# Substitutions in a minibinder against a Streptomyces DUF4259 protein

The binder covered a largely acidic surface of the DUF4259 domain-containing protein from Streptomyces. Aspartates from helices and loops lay beside a loop tryptophan, and a stretch near the target's N-terminus contributed a tyrosine, prolines and exposed backbone. All structures and binding effects described here were computed, and none was measured experimentally.

Target sequence: MSVAPGTMPSSEKPYQEPCMGTWGTGPFDSDLAADFVDELEGLTHQQVIDVLERAFQRVTDSGECVDGGDGAEAVAAGALVASALPDSPLVIDPDDGPREALPELPGSLRVSAGLALNRVLQDGSEMATGWVDSADADQWRQEVRQILQALEAPADH

Starting minibinder, 79 residues: QGVIFTKKDLEFVRANKKEYKRLRRLAKDDPEAFKAKMEAMMEEDPEKARRFAKAKIEFATSPRLKPLIPFLKRLLRRQ

Backbone model:
Amino acid sequence: MSVAPGTMPSSEKPYQEPCMGTWGTGPFDSDLAADFVDELEGLTHQQVIDVLERAFQRVTDSGECVDGGDGAEAVAAGALVASALPDSPLVIDPDDGPREALPELPGSLRVSAGLALNRVLQDGSEMATGWVDSADADQWRQEVRQILQALEAPADH
Amino acid sequence: QGVIFTKKDLEFVRANKKEYKRLRRLAKDDPEAFKAKMEAMMEEDPEKARRFAKAKIEFATSPRLKPLIPFLKRLLRRQ
Repeated sequence: MSVAPGTMPSSEKPYQEPCMGTWGTGPFDSDLAADFVDELEGLTHQQVIDVLERAFQRVTDSGECVDGGDGAEAVAAGALVASALPDSPLVIDPDDGPREALPELPGSLRVSAGLALNRVLQDGSEMATGWVDSADADQWRQEVRQILQALEAPADH
Repeated sequence: QGVIFTKKDLEFVRANKKEYKRLRRLAKDDPEAFKAKMEAMMEEDPEKARRFAKAKIEFATSPRLKPLIPFLKRLLRRQ
């Protein structure tokens, strides 16, 4: 039941603080993340690589505060990189991923992705602290950690 | 008026993520087909159409989707 007397039932309250305009806790569950993926379509292989690398660099270059939008794009990019690794356990729903197959990605992107996603999970990351519902925050962290585990798997070494 | 996005709206979108994501891609790919589909949905299932329209307004950060906000607001007012 509600902790505070006089509040609206939770299902009737305005939903006030969805983290970064998200409709779920997955790596593609925001307008910004979905746009990031869609905008890879039609790019050359090198342009795809550059866009992914830049998404990670915006996070790792952020200093004390990581913008939530930068975090959301980095998590989406990380999921794409992880899914592209040989024998990846991470499967992207066709409705979430790019409509064109990703090019072969250099191993350096895997390293950059790992650094960026570790940063997104830390204090000072707006995406880590912006969840109103603690269950959503926990689920989001679990999903980011699953991406990290796929990135850190030993298969390519 | 139905412009306010509620937790019920969020729960509906989460339960219907596949259709919501397909509508989002349609809106970007063919805005006129998107408008027609939303109008048809309003006739067939007004509550569903309202929840999706409210979600689009709430979550639209994309420059390609922002021009559809006036249409979505108009759609919400016609019921």

The binder's first helix supplied most of the interface, surrounding target Trp23 and presenting lysines and arginines to the aspartates. Its N-terminal loop, third helix and the loop after that helix supplied the rest. Each step made one substitution in the parent, meaning the best design up to that point.

## The N-terminal segment and the third helix

In step 1, the binder with Phe5Trp was predicted to be comparable to the parent. Phe5, in the N-terminal loop, had rested against target Tyr15 and shared a backbone hydrogen bond with it. Tryptophan kept the bond but lost the packing, which suggested that this side-chain contact contributed little.

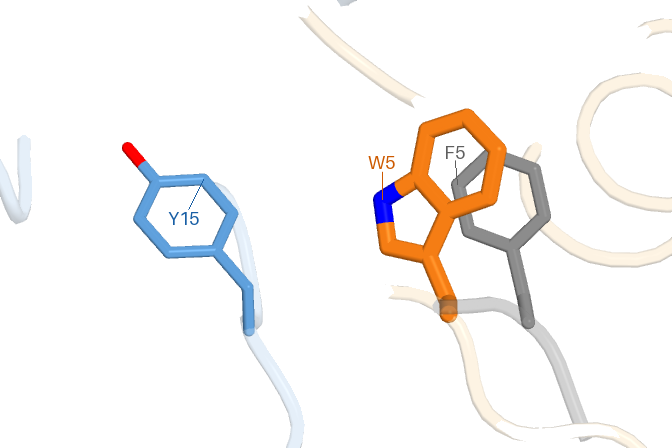
Phe5Trp is shown beside target Tyr15, with the old side chain in gray, the new one in orange and the target in blue. Each close-up shows one of several predicted models, with close polar atoms joined by dashes; the description keeps to bonds found in a majority of the models.

In step 2, the Lys8Ser variant was expected to bind as tightly as the parent. Lys8, early in the first helix, had made packing and backbone contacts with target Ser11 and a salt bridge to target Glu12. Serine retained none of these, so they appeared dispensable.

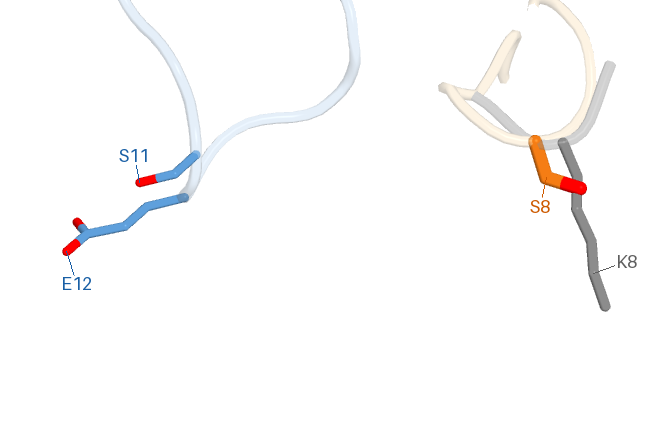
Lys8Ser is shown with target Ser11 and Glu12.

The predicted effect of Phe59Thr in step 3 was, in a word, neutral. The third-helix phenylalanine had lain across target Pro18, Gly21, Thr22 and Trp23, whereas the smaller threonine reached only Gly21. A new salt bridge from binder Arg64 to target Glu39 may have offset the loss.

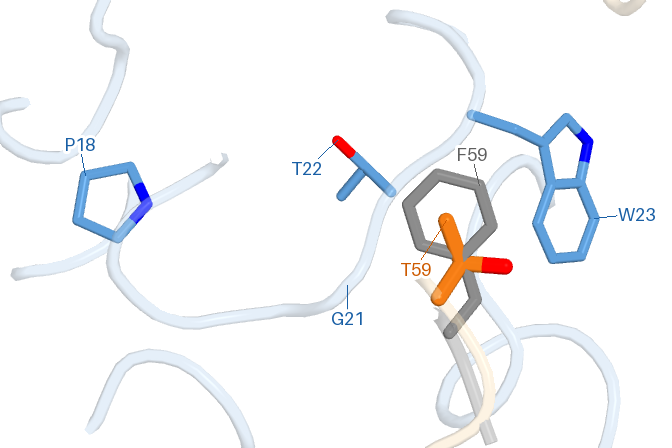
Phe59Thr is shown with target Pro18, Gly21, Thr22 and Trp23.

Given Thr6Val in step 4, the variant was expected to equal the parent in binding. The loop threonine had only grazed target Ser11, Glu12, Lys13 and Tyr15. With valine the binder settled differently, bringing this position against target Trp131. Binder Ile4 and Phe5 left target Pro14 and Tyr15 for Met20, Met127 and Val132, apparently an even exchange.

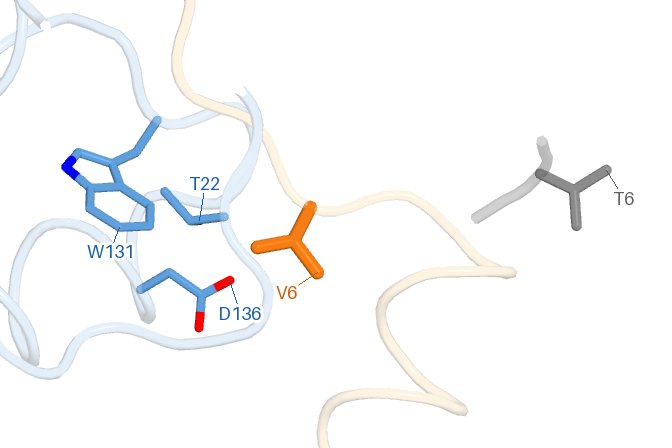
Thr6Val is shown with target Thr22, Trp131 and Asp136, with the old binder superimposed on the new pose.

In step 5, the binder with Gly2Glu was modelled as a match for the parent. Neither residue at this loop position made a lasting contact with the target, so the added charge probably lay too far away to matter.

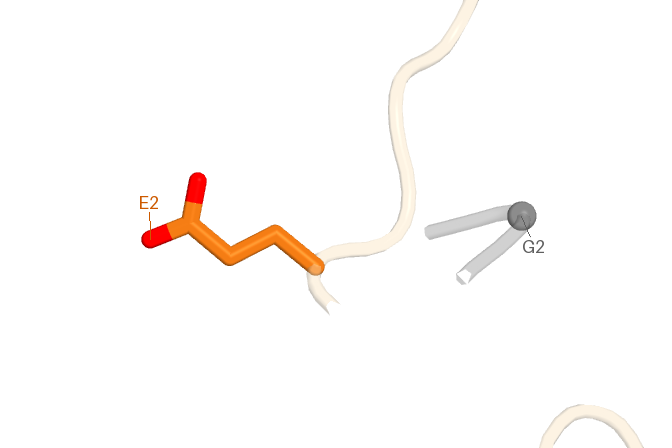
Gly2Glu is shown with the old binder superimposed on the new pose and no target residue near enough to draw.

## The first helix and the loop before it

In step 6, the Arg25Gln variant was expected to bind more weakly than the parent. Arg25 had formed a salt bridge with target Asp38 and a hydrogen bond to the backbone of target Gly97, while lying against the similarly charged target Arg99. Neutral glutamine only brushed Asp38, and the binder's N-terminal loop lost its hold on target Pro14 and Tyr15. The arginine's polar contacts seemed to outweigh any repulsion from Arg99.

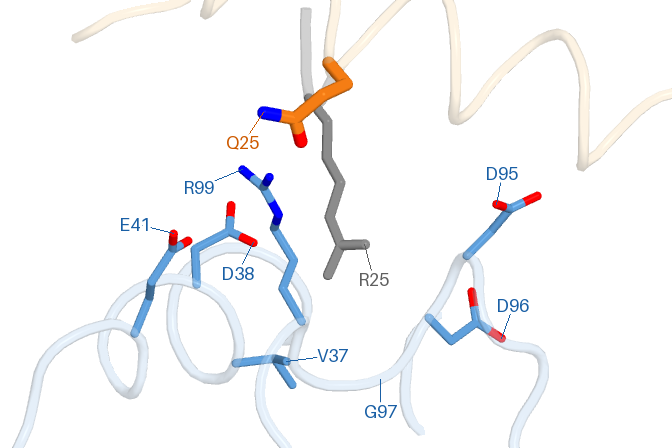
Arg25Gln is shown with target residues including Asp38, Gly97 and Arg99.

Phe5Met, in step 7, was best summed up as neutral for predicted binding. Like tryptophan, methionine preserved the backbone hydrogen bond to target Tyr15 and gave up the side-chain contact. Both results fitted a position that worked mainly through its backbone.

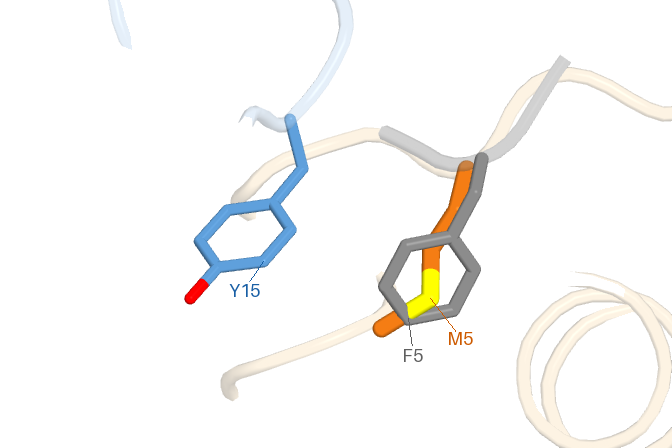
Phe5Met is shown with target Tyr15.

Given Arg14Asp in step 8, the variant was expected to fall short of the parent. From the first helix, Arg14 had donated a hydrogen bond to the backbone of target Trp23 and paired with target Asp136. Aspartate did neither, and binder Phe5, Lys8 and Lys17 each lost packing as well. A short, negative side chain was probably ill suited to this acidic neighborhood.

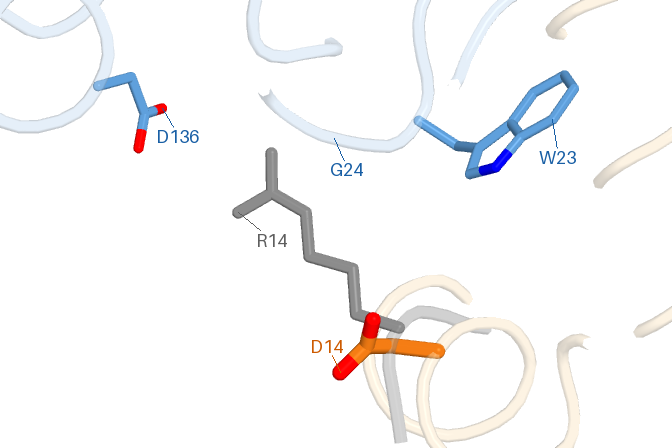
Arg14Asp is shown with target Trp23, Gly24 and Asp136.

In step 9, the design with Tyr20Phe was predicted to be a stronger binder than the parent. Both rings lay against target Trp23, and the only other contact change was that binder Lys8 lost its packing with target Ser11 and its bridge to Glu12. Removing the hydroxyl may have suited the nonpolar surroundings of the tryptophan, but the contacts did not explain the gain. Tyr20Phe was carried forward, replacing the starting design as parent.

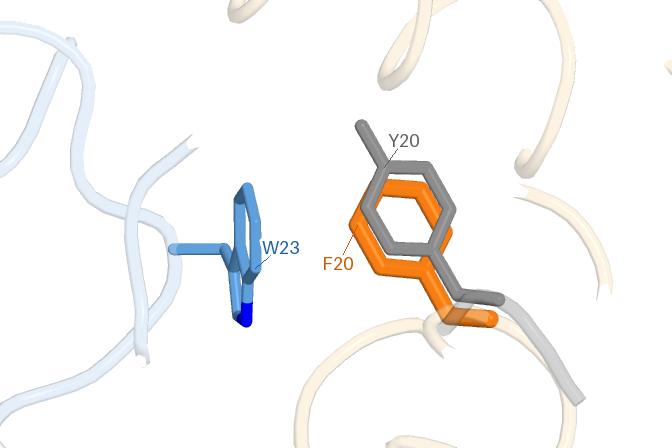
Tyr20Phe is shown with target Trp23.

In step 10, the Leu10Phe variant was expected to bind less tightly than this new parent. Leucine had touched target Trp23, and the larger ring also reached target Tyr15 and Pro18. However, binder Arg14 lost its hydrogen bond and packing with Trp23, and binder Lys7 lost a salt bridge to target Asp133. The ring may have crowded Arg14, one helical turn away.

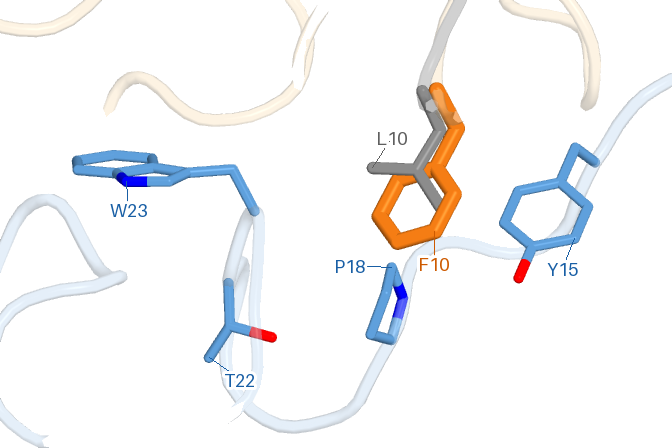
Leu10Phe is shown with target Tyr15, Pro18, Thr22 and Trp23.

For Arg14Met in step 11, the prediction was, in a word, worse. Methionine lay against target Trp23 and Gly24 but replaced neither the hydrogen bond to the Trp23 backbone nor the salt bridge to Asp136. Binder Lys21 and Arg24 also gained contact with Trp23, yet the added packing apparently could not compensate.

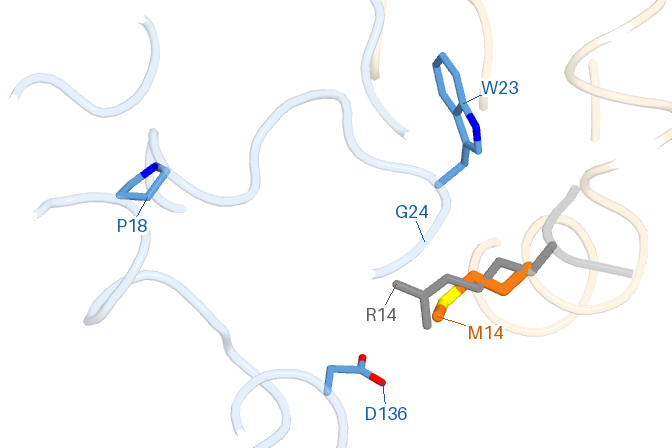
Arg14Met is shown with target Pro18, Trp23, Gly24 and Asp136.

## The margins of the interface

Given Glu58Leu in step 12, the variant was expected to bind about as well as the parent. The third-helix glutamate had only skimmed target Tyr15, whereas leucine settled against target Glu17. Binder Lys18 also gained salt bridges to target Asp93 and Asp95. These peripheral contacts brought no evident advantage.

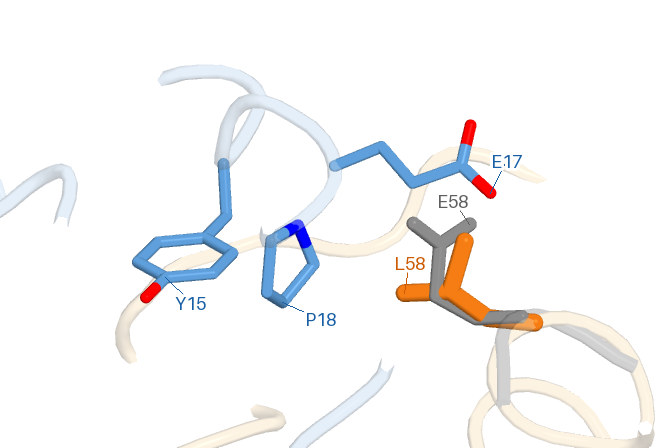
Glu58Leu is shown with target Tyr15, Glu17 and Pro18.

In step 13, the binder with Lys18His was computed to be on a par with the parent. The first-helix lysine had made only glancing contact with target Asp93 and Asp95. Histidine leaned on Asp93 and formed a hydrogen bond to it, while binder Lys7 lost its bridge to target Asp133. The changes were presumably small or offsetting.

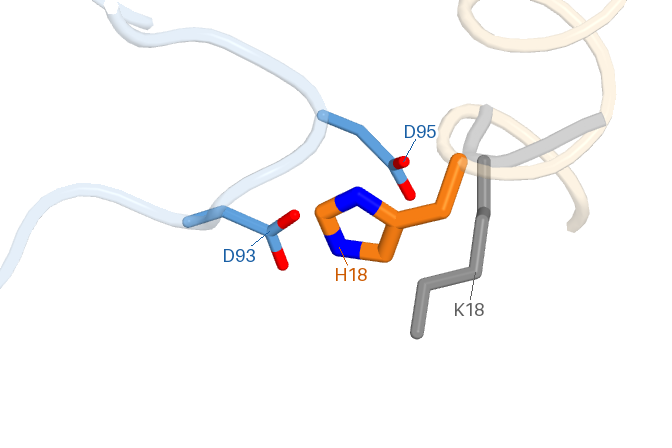
Lys18His is shown with target Asp93 and Asp95.

In step 14, Thr6Val, now on the Tyr20Phe background, was expected to weaken binding relative to the parent. The binder again moved, and position 6 traded a marginal contact with target Tyr15 for one with Thr22. Binder Arg14 lost its hydrogen bond and packing with target Trp23, and binder Ser62 lost its backbone hydrogen bond to target Asp31. A substitution tolerated in step 4 thus carried a cost here, possibly because this rearrangement disturbed more central contacts.

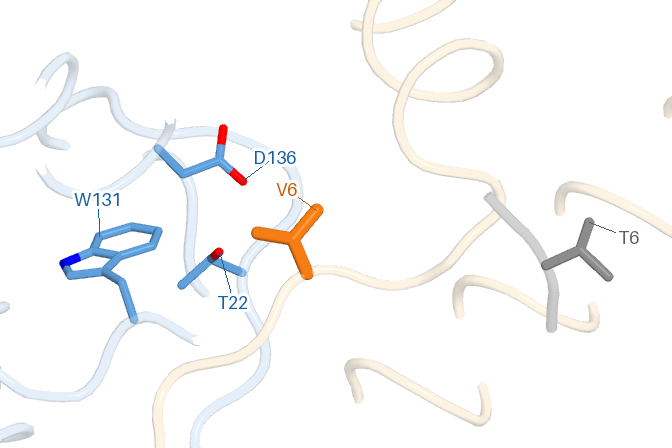
Thr6Val is shown with target Thr22, Trp131 and Asp136, with the old binder overlaid on the new pose.

## The helices facing the target's acidic side chains

The predicted outcome of Arg14Ile in step 15 was, in short, far worse than the parent. Isoleucine still touched target Trp23 but lost the hydrogen bond to its backbone and the salt bridge to Asp136. Binder Leu10 also came away from Trp23, and binder Lys7 from target Asp133. Branching close to the backbone may have disrupted neighboring packing, compounding the loss of charge.

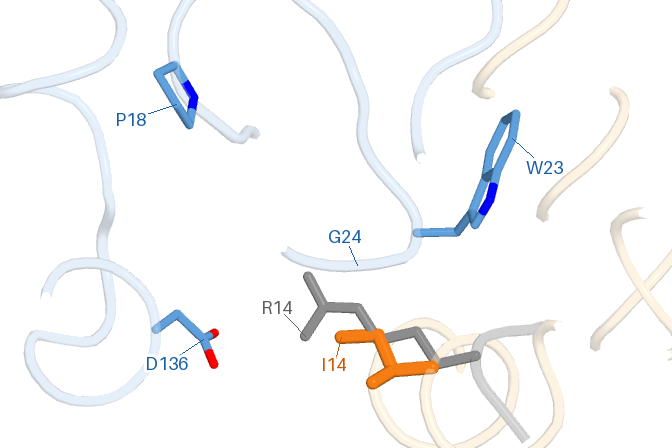
Arg14Ile is shown with target Pro18, Trp23, Gly24 and Asp136.

Given Lys56Arg in step 16, the variant was expected to surpass the parent in binding by a wide margin. The third-helix lysine had found no stable partner on the target, whereas arginine formed a salt bridge with target Asp31, already engaged by binder Arg24, Thr61 and Ser62. Since the charge was unchanged, arginine's longer reach and broader hydrogen-bonding group were the likely cause. Other contacts also appeared, including a bridge from binder Lys18 to target Asp93, while the one from binder Lys7 to target Asp133 disappeared. Lys56Arg joined Tyr20Phe in the parent.

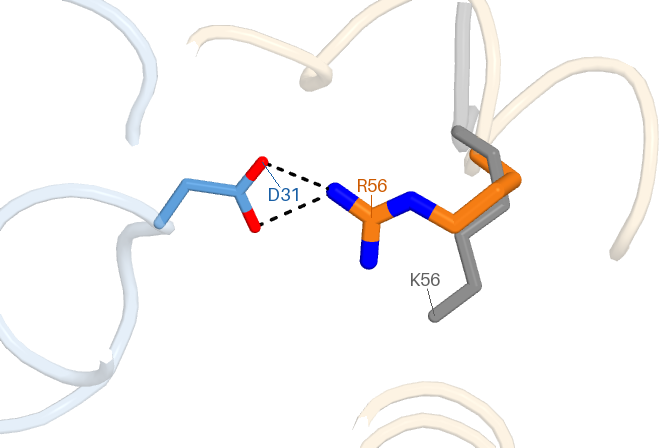
Lys56Arg is shown with target Asp31.

In step 17, the binder with Lys18Arg was predicted to be comparable to the updated parent. Lysine had paired with target Asp93, and arginine paired with both Asp93 and Asp95. An extra salt bridge at the edge of an interface competes with water, which may explain why it added little.

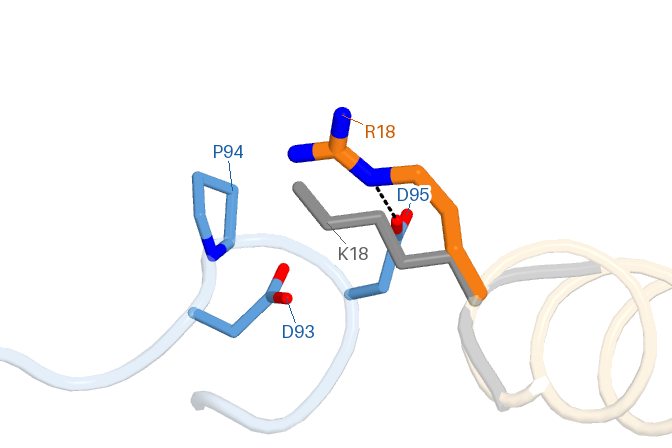
Lys18Arg is shown with target Asp93, Pro94 and Asp95.

In step 18, the Glu58Val variant was expected to bind just as tightly as the parent. Glutamate had sat near the like charge of target Glu17, and valine removed that pairing without making a persistent contact of its own. Together with Glu58Leu, this suggested that any repulsion there was minor.

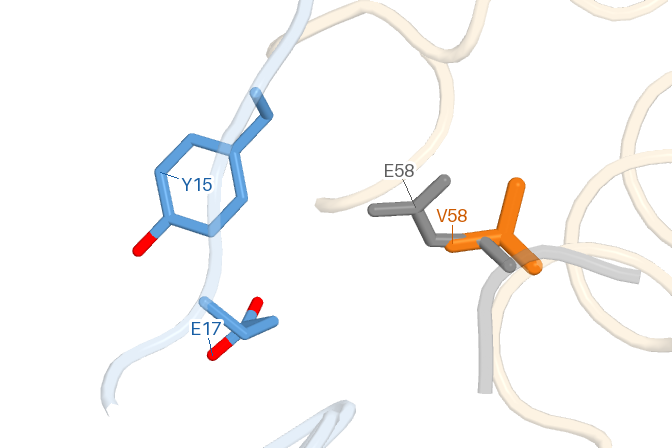
Glu58Val is shown with target Tyr15 and Glu17.

The prediction for Arg14Ser in step 19 came down to one word, worse. Serine kept a hydrogen bond to the backbone of target Trp23 but lost the salt bridge to Asp136, and binder Leu10, Phe59 and Ser62 also lost contacts. Every replacement of Arg14 had removed that bridge and lowered predicted binding, which implied that the position needed a long, positively charged side chain.

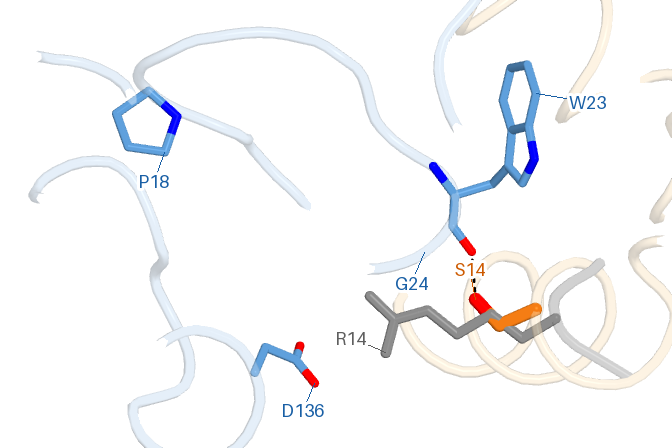
Arg14Ser is shown with target Pro18, Trp23, Gly24 and Asp136.

## The whole interface

The best design overall was Tyr20Phe+Lys56Arg. It was predicted to bind far better than the starting design, and its interface was modelled with confidence.

Final sequence: QGVIFTKKDLEFVRANKKEFKRLRRLAKDDPEAFKAKMEAMMEEDPEKARRFAKARIEFATSPRLKPLIPFLKRLLRRQ

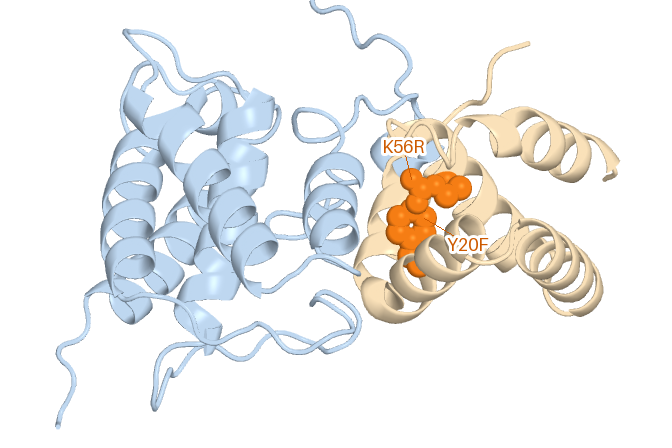
The final complex is shown with the target in pale blue, the binder in pale orange and the side chains of Tyr20Phe+Lys56Arg as orange spheres.

The predictions favored arginines placed against particular target aspartates: binder Arg14 at Asp136 and the Trp23 backbone, Arg25 at Asp38 and the Gly97 backbone, and Arg56 at Asp31. Binder Lys17, Lys21, Arg22, Arg24 and Lys28 extended this charged face, although they were not varied. Around target Trp23, the favored binder offered nonpolar Leu10, Val13 and Phe20, with leucine preferred to phenylalanine at position 10 and phenylalanine to tyrosine at position 20.

Binder positions 2, 5, 8, 18, 58 and 59 tolerated the substitutions tried, with no predicted gain. The predictions argued against acidic or uncharged replacements for Arg14, glutamine in place of Arg25, and changes at positions 6 or 10 that drew Arg14 away from target Trp23.